# Side-chain changes in a minibinder against a Vibrionaceae cyclic nucleotide-binding protein

A phenylalanine in a loop of the target, a cyclic nucleotide-binding protein from Vibrionaceae, sat where several helices of a 66-residue minibinder converged. The rest of the site mixed aromatic rings with lysines, acidic side chains and backbone groups available for hydrogen bonding. All structures and outcomes here came from computation, and none reflects a measured affinity.

Target sequence: MKNIESVCSFFEGLGITHPERYFSTFSTSLVDESCVLLRQGEEQTHAFYLVSGILKACHYSDSGVERCKEFYFPQSLCILFSSWIEHRESSYQIESLTKVEFIKVPMSMLNSQEWVNTKIQLLEQQLLYKEKKESFFLLNTHEERYKHLVNDFPHWVKHLTSVDIANYMGISPVSLSRIKNRINNC

Starting binder: SSIFSDISSAFEKAAPNYDFDDKEAKKEAASAFSESEDFAELRKKYSGPDIQDFNFALNFLFLGIL

Folding the sequences together gives this model.
Amino acid sequence: MKNIESVCSFFEGLGITHPERYFSTFSTSLVDESCVLLRQGEEQTHAFYLVSGILKACHYSDSGVERCKEFYFPQSLCILFSSWIEHRESSYQIESLTKVEFIKVPMSMLNSQEWVNTKIQLLEQQLLYKEKKESFFLLNTHEERYKHLVNDFPHWVKHLTSVDIANYMGISPVSLSRIKNRINNC
Amino acid sequence: SSIFSDISSAFEKAAPNYDFDDKEAKKEAASAFSESEDFAELRKKYSGPDIQDFNFALNFLFLGIL
Repeated sequence: MKNIESVCSFFEGLGITHPERYFSTFSTSLVDESCVLLRQGEEQTHAFYLVSGILKACHYSDSGVERCKEFYFPQSLCILFSSWIEHRESSYQIESLTKVEFIKVPMSMLNSQEWVNTKIQLLEQQLLYKEKKESFFLLNTHEERYKHLVNDFPHWVKHLTSVDIANYMGISPVSLSRIKNRINNC
Repeated sequence: SSIFSDISSAFEKAAPNYDFDDKEAKKEAASAFSESEDFAELRKKYSGPDIQDFNFALNFLFLGIL
């Protein structure tokens, strides 16, 4: 009962009236860290609503190189939107980073007539999110991204090494050192 | 205070001895943060139309350290 309260509150915020009528028979699933919820190359037929823990969406190359594109936190809905919209396999695997408690929400429910306005809101939120990410990386130089990090995450930055900061920014440590010198010598 | 500042402060409070050189310590810190009362409060504070900014800030930080 308590575990469905979170998913009900989430979808009530997206305009579903009386959400317990849809979720009263749902149960939570619990998995340990490093468990695969959706294998790379599979179609996502259920969204995953996170009650606790962290999920990640990653791609694995033929040589096993991991590239992670997204982390999902509690009280969020994990969807690979291209898989959902196009009804086809995803290039990304979904797996638990930590121990995770979640609820499987069928895409058939999200695609139903009763949920059309909620689906529109989910799609609009995702579009705006992706545009924000695109704009941030397109419109900011490496120096501007570093300034955002320092200004907005001062407590965070003091716990990072120069290598961590450089990796975070997608630049070399030499490039980061040059940026730091320019900012400190202004 | 900004979304980024709020997240950074909550993470530091949840994981004050965070070791950025240890992959398992990074996962434990992330787990402790996600289970914290501060995270739950921030998630409520940045709900509705603000969720996109919250998710961006979370991923901006965590893609860099994990």

That phenylalanine was target F73, initially surrounded by binder F33, F39, L58 and F62. The binder's fourth helix supplied much of the interface, reaching target Y129, F136, F71 and W156. Each design was compared with its parent, the best design up to that point.

## Design 1: S31L+F62L

S31L+F62L was predicted to be neutral, and the parent stayed. In the binder's second helix, leucine 31 rested against target T98 as serine had. In the fourth, leucine 62 kept the phenylalanine's contacts with target F71 and F73, suggesting that an aliphatic side chain could stand in for the ring.

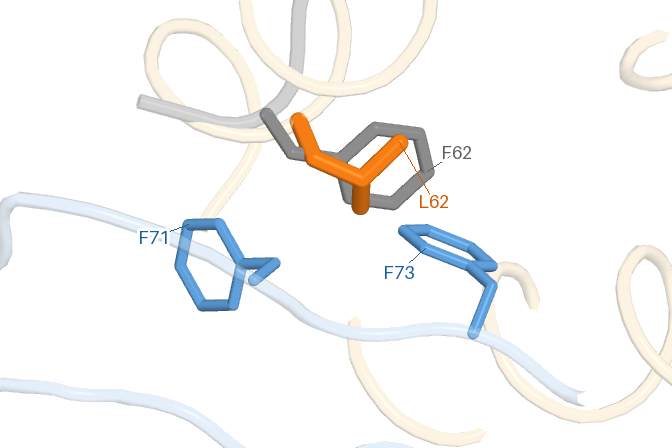
Binder F62L beside target F71 and F73, with the old side chain gray, the new one orange and target residues blue. Throughout, dashed lines are the polar contacts of just the one model drawn; only those that persist from model to model count as bonds in the text.

## Design 2: A40K+R43F

With A40K+R43F, both in the third helix, the modelled interaction got weaker. Binder R43 had hydrogen-bonded to the backbone of target Q75. Phenylalanine lay against target F73, P74 and Q75 but could not make that bond, while binder K40 found no lasting partner. The added nonpolar contact may not have repaid the lost bond, though neither change was tested alone.

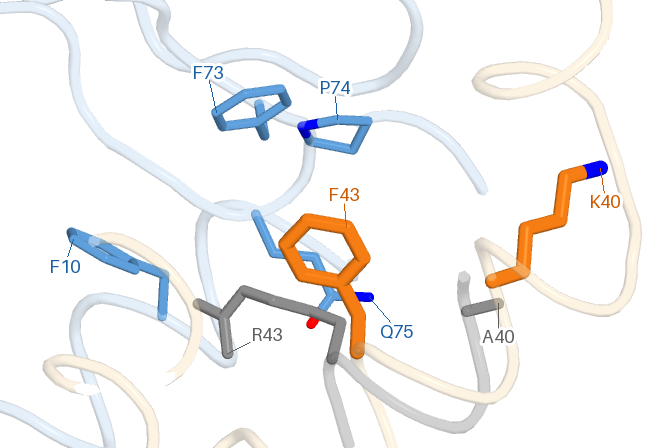
Binder R43F and A40K with target F10, F73, P74 and Q75.

## Design 3: S34A+F39Y

S34A+F39Y was predicted to be beneficial and became the parent. Alanine 34, in the second helix, retained serine's contacts with target I54 and P74. Tyrosine 39, in the third, kept a ring against target F73 and P74 and added a hydrogen bond to the P74 backbone. Binder E35 also gained a bond to the backbone of target G53. The gain could have come from removing a hydroxyl beside nonpolar residues, adding one near a backbone partner, or both.

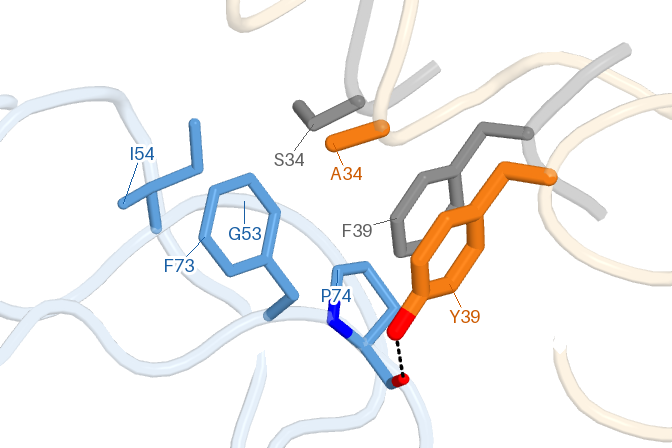
Binder S34A and F39Y with target G53, I54, F73 and P74.

## Design 4: E24T+N59D

E24T+N59D weakened the modelled interaction. Threonine 24 removed a second-helix negative charge near target E33 but made no stable contact. In the fourth helix, binder N59 had hydrogen-bonded to target E70 and the F71 backbone; aspartate instead bonded to target Y129 and formed a salt bridge with K133. Aspartate lacks the amide's donor and would repel E70, which may have outweighed any relief at position 24.

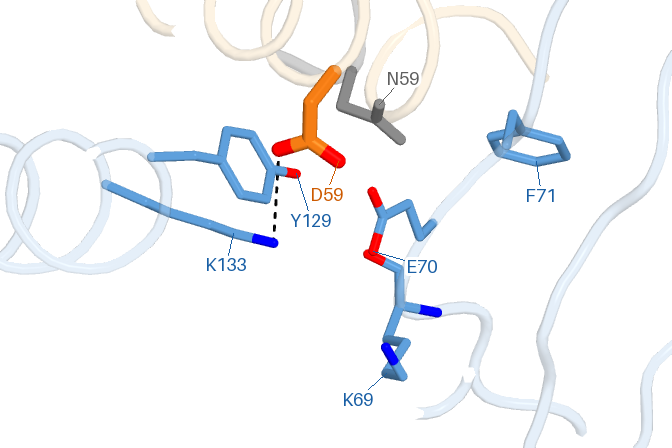
Binder N59D among target K69, E70, F71, Y129 and K133.

## Design 5: F62M+G64L

The prediction for F62M+G64L was neutral, so neither change was kept. Methionine 62 touched target F71 and F73, whereas the parent's ring touched F73 and W156. Further along the fourth helix, leucine 64 reached target L160 and Y168 from a position where glycine had made little contact. Covering this extra surface brought the pair no evident advantage.

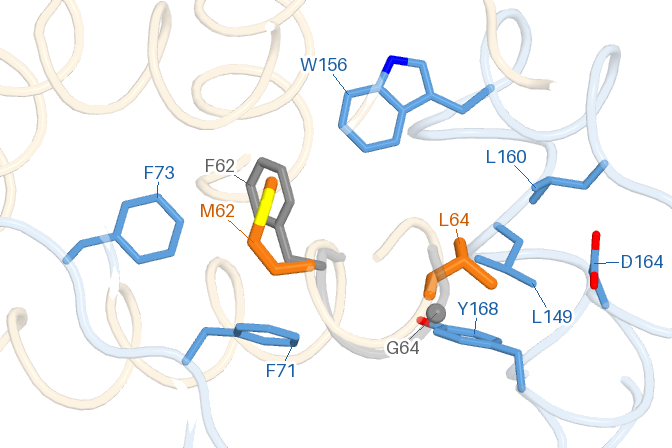
Binder F62M and G64L near target F71, F73, W156, L160 and Y168.

## Design 6: D53Q+F56W

D53Q+F56W left the modelled interaction about the same, and the parent was retained. Glutamine 53 stayed against target K132 without aspartate's salt bridge. A helical turn away, tryptophan 56 kept the contacts with target Y129, K133 and F136 but lost K132. Either the salt bridge mattered little or the larger ring compensated for it.

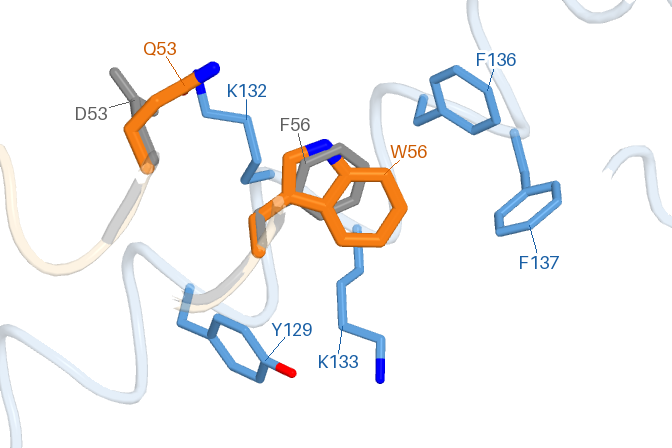
Binder F56W and D53Q with target Y129, K132, K133 and F136.

## Design 7: L61E+L63F

L61E+L63F, both in the fourth helix, was predicted to be deleterious. Binder L61 had lain against target F153 and W156, and glutamate held only F153. Phenylalanine 63 met the same target residues as leucine had: C68, K69 and F71. Placing a carboxylate among aromatic rings was a plausible cost, although the added bulk at 63 could have contributed.

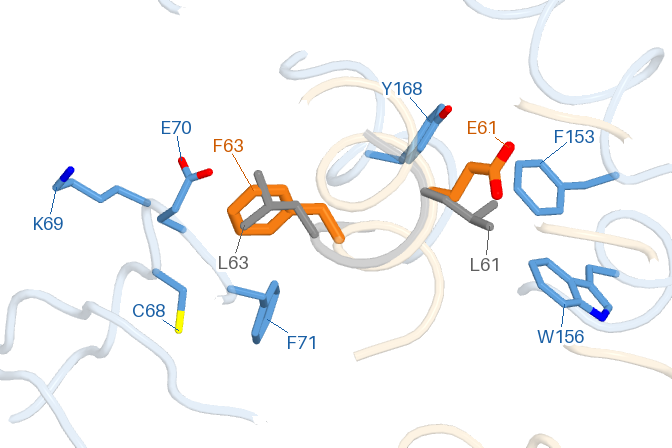
Binder L63F and L61E near target C68, K69, F71, F153 and W156.

## Design 8: F62W

F62W alone made the modelled interaction weaker. Tryptophan touched target F73 and W156 just as phenylalanine had, so the contacts did not explain the result. The larger indole may have fitted less comfortably between those rings.

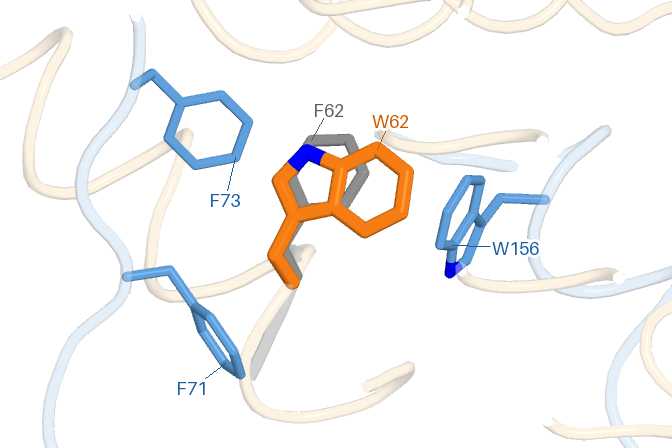
Binder F62W with target F71, F73 and W156.

## Design 9: A30G+A40L

A deleterious effect was predicted for A30G+A40L. Before and after, binder position 30 only grazed target I54, and position 40 only grazed Q75. The losses lay elsewhere: binder F11 left target W156, binder F33 left target F73, and binder K27 lost its salt bridge to target E33. Glycine favors helices less than alanine does and may have loosened the second helix, but its effect was not isolated.

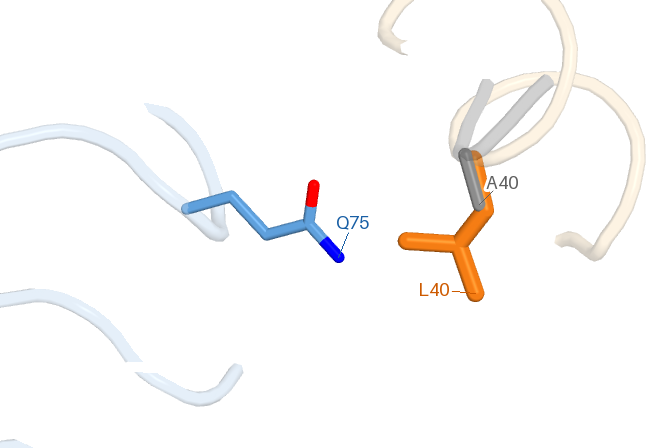
Binder A40L beside target Q75.

## Design 10: Q52S

The modelled interaction got stronger with Q52S, which was carried forward. Early in the fourth helix, glutamine had leaned on target Q125, L128 and Y129. Serine kept contact with L128 and Y129 and hydrogen-bonded to the Q125 backbone. A short polar side chain apparently suited this close approach to the target helix, even though binder N59 lost its bond to target E70.

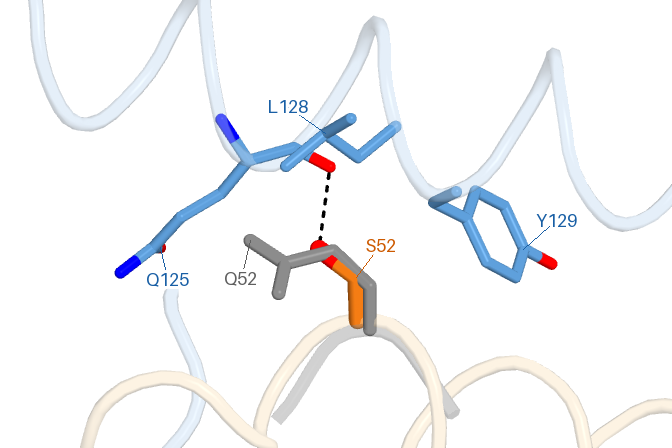
Binder Q52S with target Q125, L128 and Y129.

## Design 11: F4W

F4W was predicted to be neutral and was not kept. In the first helix, phenylalanine had contacted target D152 and F153, while tryptophan met only F153. Binder N59 regained its bond to target E70, and the backbone of binder F60 lost one to target Y168. The larger ring offered no apparent net gain.

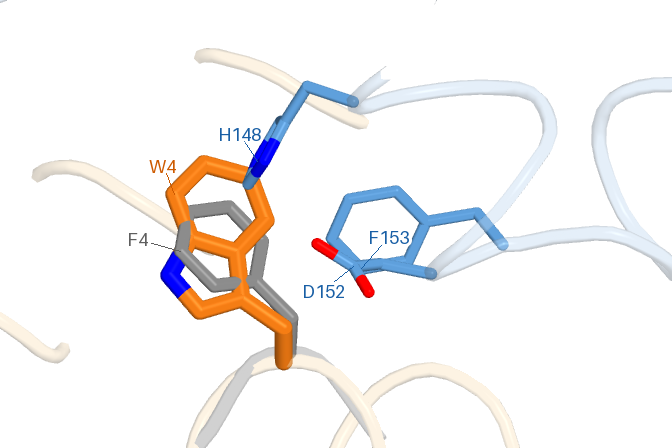
Binder F4W near target H148, D152 and F153.

## Design 12: F4L+L61Q

F4L+L61Q gave a weaker modelled interaction. Leucine 4 still met target D152 and F153, and glutamine 61 still met F153 and W156. However, binder F11 lost contact with target W156, and binder R43 lost its bond to the target Q75 backbone. As with L61E, a polar group beside aromatic rings may have been costly, though both replacements came with a second change.

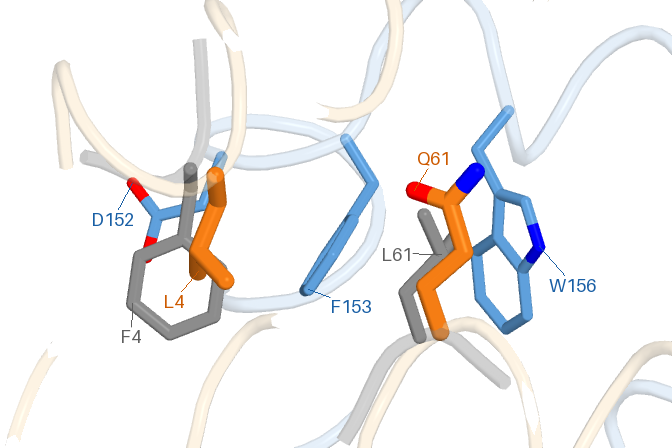
Binder L61Q and F4L with target D152, F153 and W156.

## Design 13: F62H

On its own, F62H was predicted to be deleterious. Histidine kept contact with target F73 and added F71, but binder F33 and A34 both lost their hold on F73. The polar imidazole probably suited this hydrophobic cluster less well than phenylalanine, leucine or methionine had.

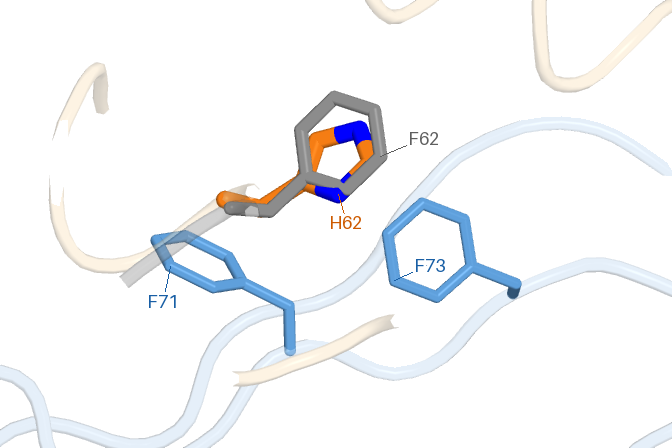
Binder F62H beside target F71 and F73.

## Design 14: Y18P+L63S

Y18P+L63S strengthened the modelled interaction and became the parent. Binder position 18, in a loop, had no persistent target contact as either residue. Leucine 63 had touched target C68, K69 and F71, whereas serine only brushed F71, and binder I65 lost target W156. These losses did not explain the gain. Proline may have stiffened the loop, or serine may have eased crowding against the target.

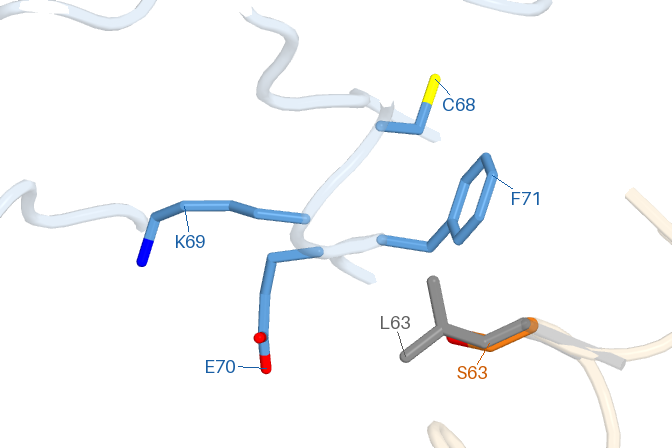
Binder L63S with target C68, K69, E70 and F71.

## Design 15: F60M+F62M

F60M+F62M was predicted to be deleterious. Methionine 60 retained target F136 and Y168, while methionine 62 kept F73 but lost W156. Binder N59 traded its bond to the target F71 backbone for bonds to Y129 and K133. Since F62M had appeared in a neutral pair, loss of the ring at 60 was the likelier cause, although removing both rings together could also have mattered.

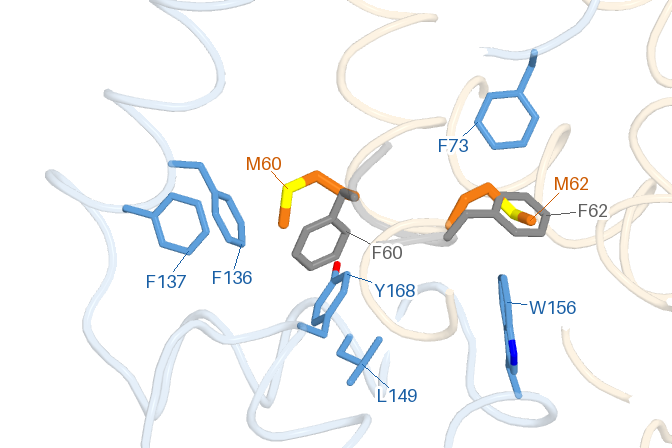
Binder F60M and F62M among target F73, F136, W156 and Y168.

## Design 16: N55Q+F62M

With N55Q+F62M, the modelled interaction was essentially unchanged, and the parent stayed. The longer amide at 55, in the fourth helix, still rested on target Y129. Methionine 62 preserved the contacts with target F73 and W156, again suggesting that a flexible nonpolar side chain was tolerated there.

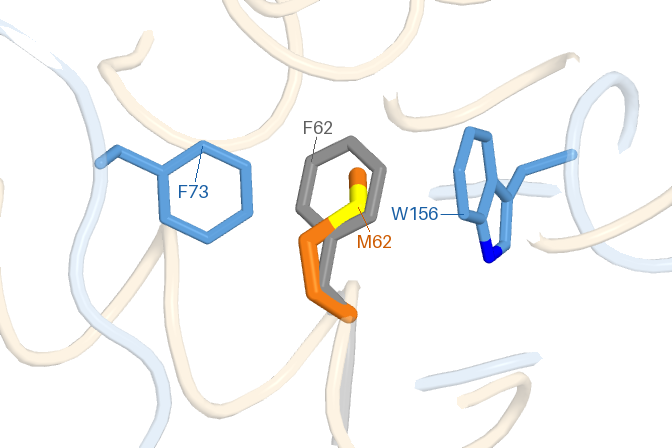
Binder F62M with target F73 and W156.

## Design 17: F4L+L66F

F4L+L66F was predicted to be strongly deleterious. Leucine 4 kept target F153 and added D152. At the binder's C terminus, phenylalanine 66 met target F71 and L97 as leucine had. Nearby, binder F62 gained target I54 and F71, while binder F33 lost target F73. The bulkier terminus may have disturbed this cluster, but the contacts hardly accounted for so large a drop, and F4L had also been part of an earlier deleterious pair.

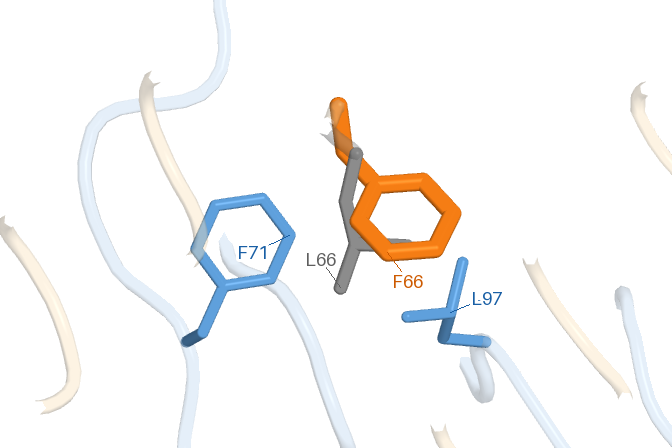
Binder L66F beside target F71 and L97.

## Design 18: F20Y

The modelled interaction got weaker with F20Y. This binder loop residue had contacted target H159 and L160, and tyrosine retained only H159. The added hydroxyl may have shifted the ring away from the leucine without finding a hydrogen-bond partner on the target.

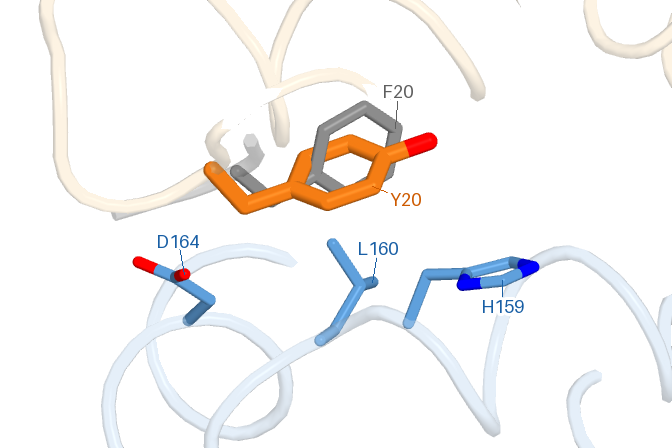
Binder F20Y near target H159, L160 and D164.

## The resulting binder: Y18P+S34A+F39Y+Q52S+L63S

Design 14 was the best overall, combining its own changes with those of designs 3 and 10. Its interface was confidently predicted, and its modelled interaction was far stronger than that of the starting binder.

Final sequence: SSIFSDISSAFEKAAPNPDFDDKEAKKEAASAFAESEDYAELRKKYSGPDISDFNFALNFLFSGIL

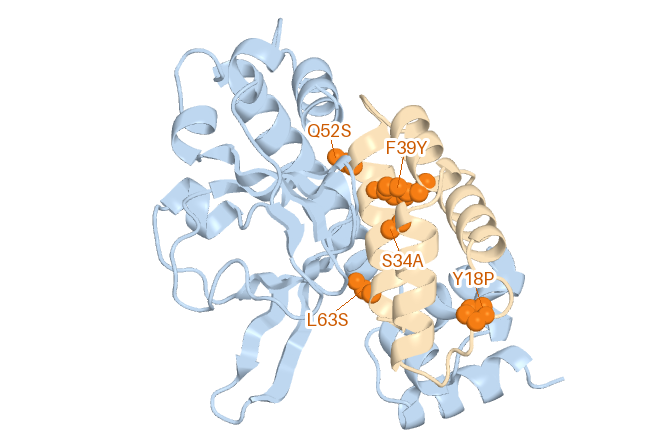
The whole final complex, with the target pale blue, the binder pale orange and side chains that differ from the start as orange spheres.

## What the predictions favored

The predictions favored a nonpolar core built around the binder's fourth helix. Binder F56 and F60 covered target F136, L61 and F62 met target W156, and L66 met target F71 and L97. Binder F33, A34, Y39, L58 and F62 enclosed target F73. Position 62 preferred a medium-sized hydrophobic side chain, with leucine and methionine tolerated in paired changes, while positions 4 and 56 accepted tryptophan without gain.

Around that core, the favored designs made hydrogen bonds to the target's backbone: binder Y39 to P74, R43 to Q75, S52 to Q125 and N59 to F71. Serine 52 was the only predicted improvement shown in isolation. Alanine 34 came with tyrosine 39, and proline 18 with serine 63.

The clearest changes to avoid were tryptophan or histidine at binder position 62 and tyrosine at 20. Paired changes argued less certainly against polar residues at 61, aspartate at 59, methionine at 60, phenylalanine at 43 and glycine at 30, and the largest predicted loss came from F4L+L66F. No design that enlarged a nonpolar side chain into a bulkier hydrophobe was predicted to bind more strongly, so the predictions favored preserving the fit of the core and placing polar groups where they could reach the target's backbone.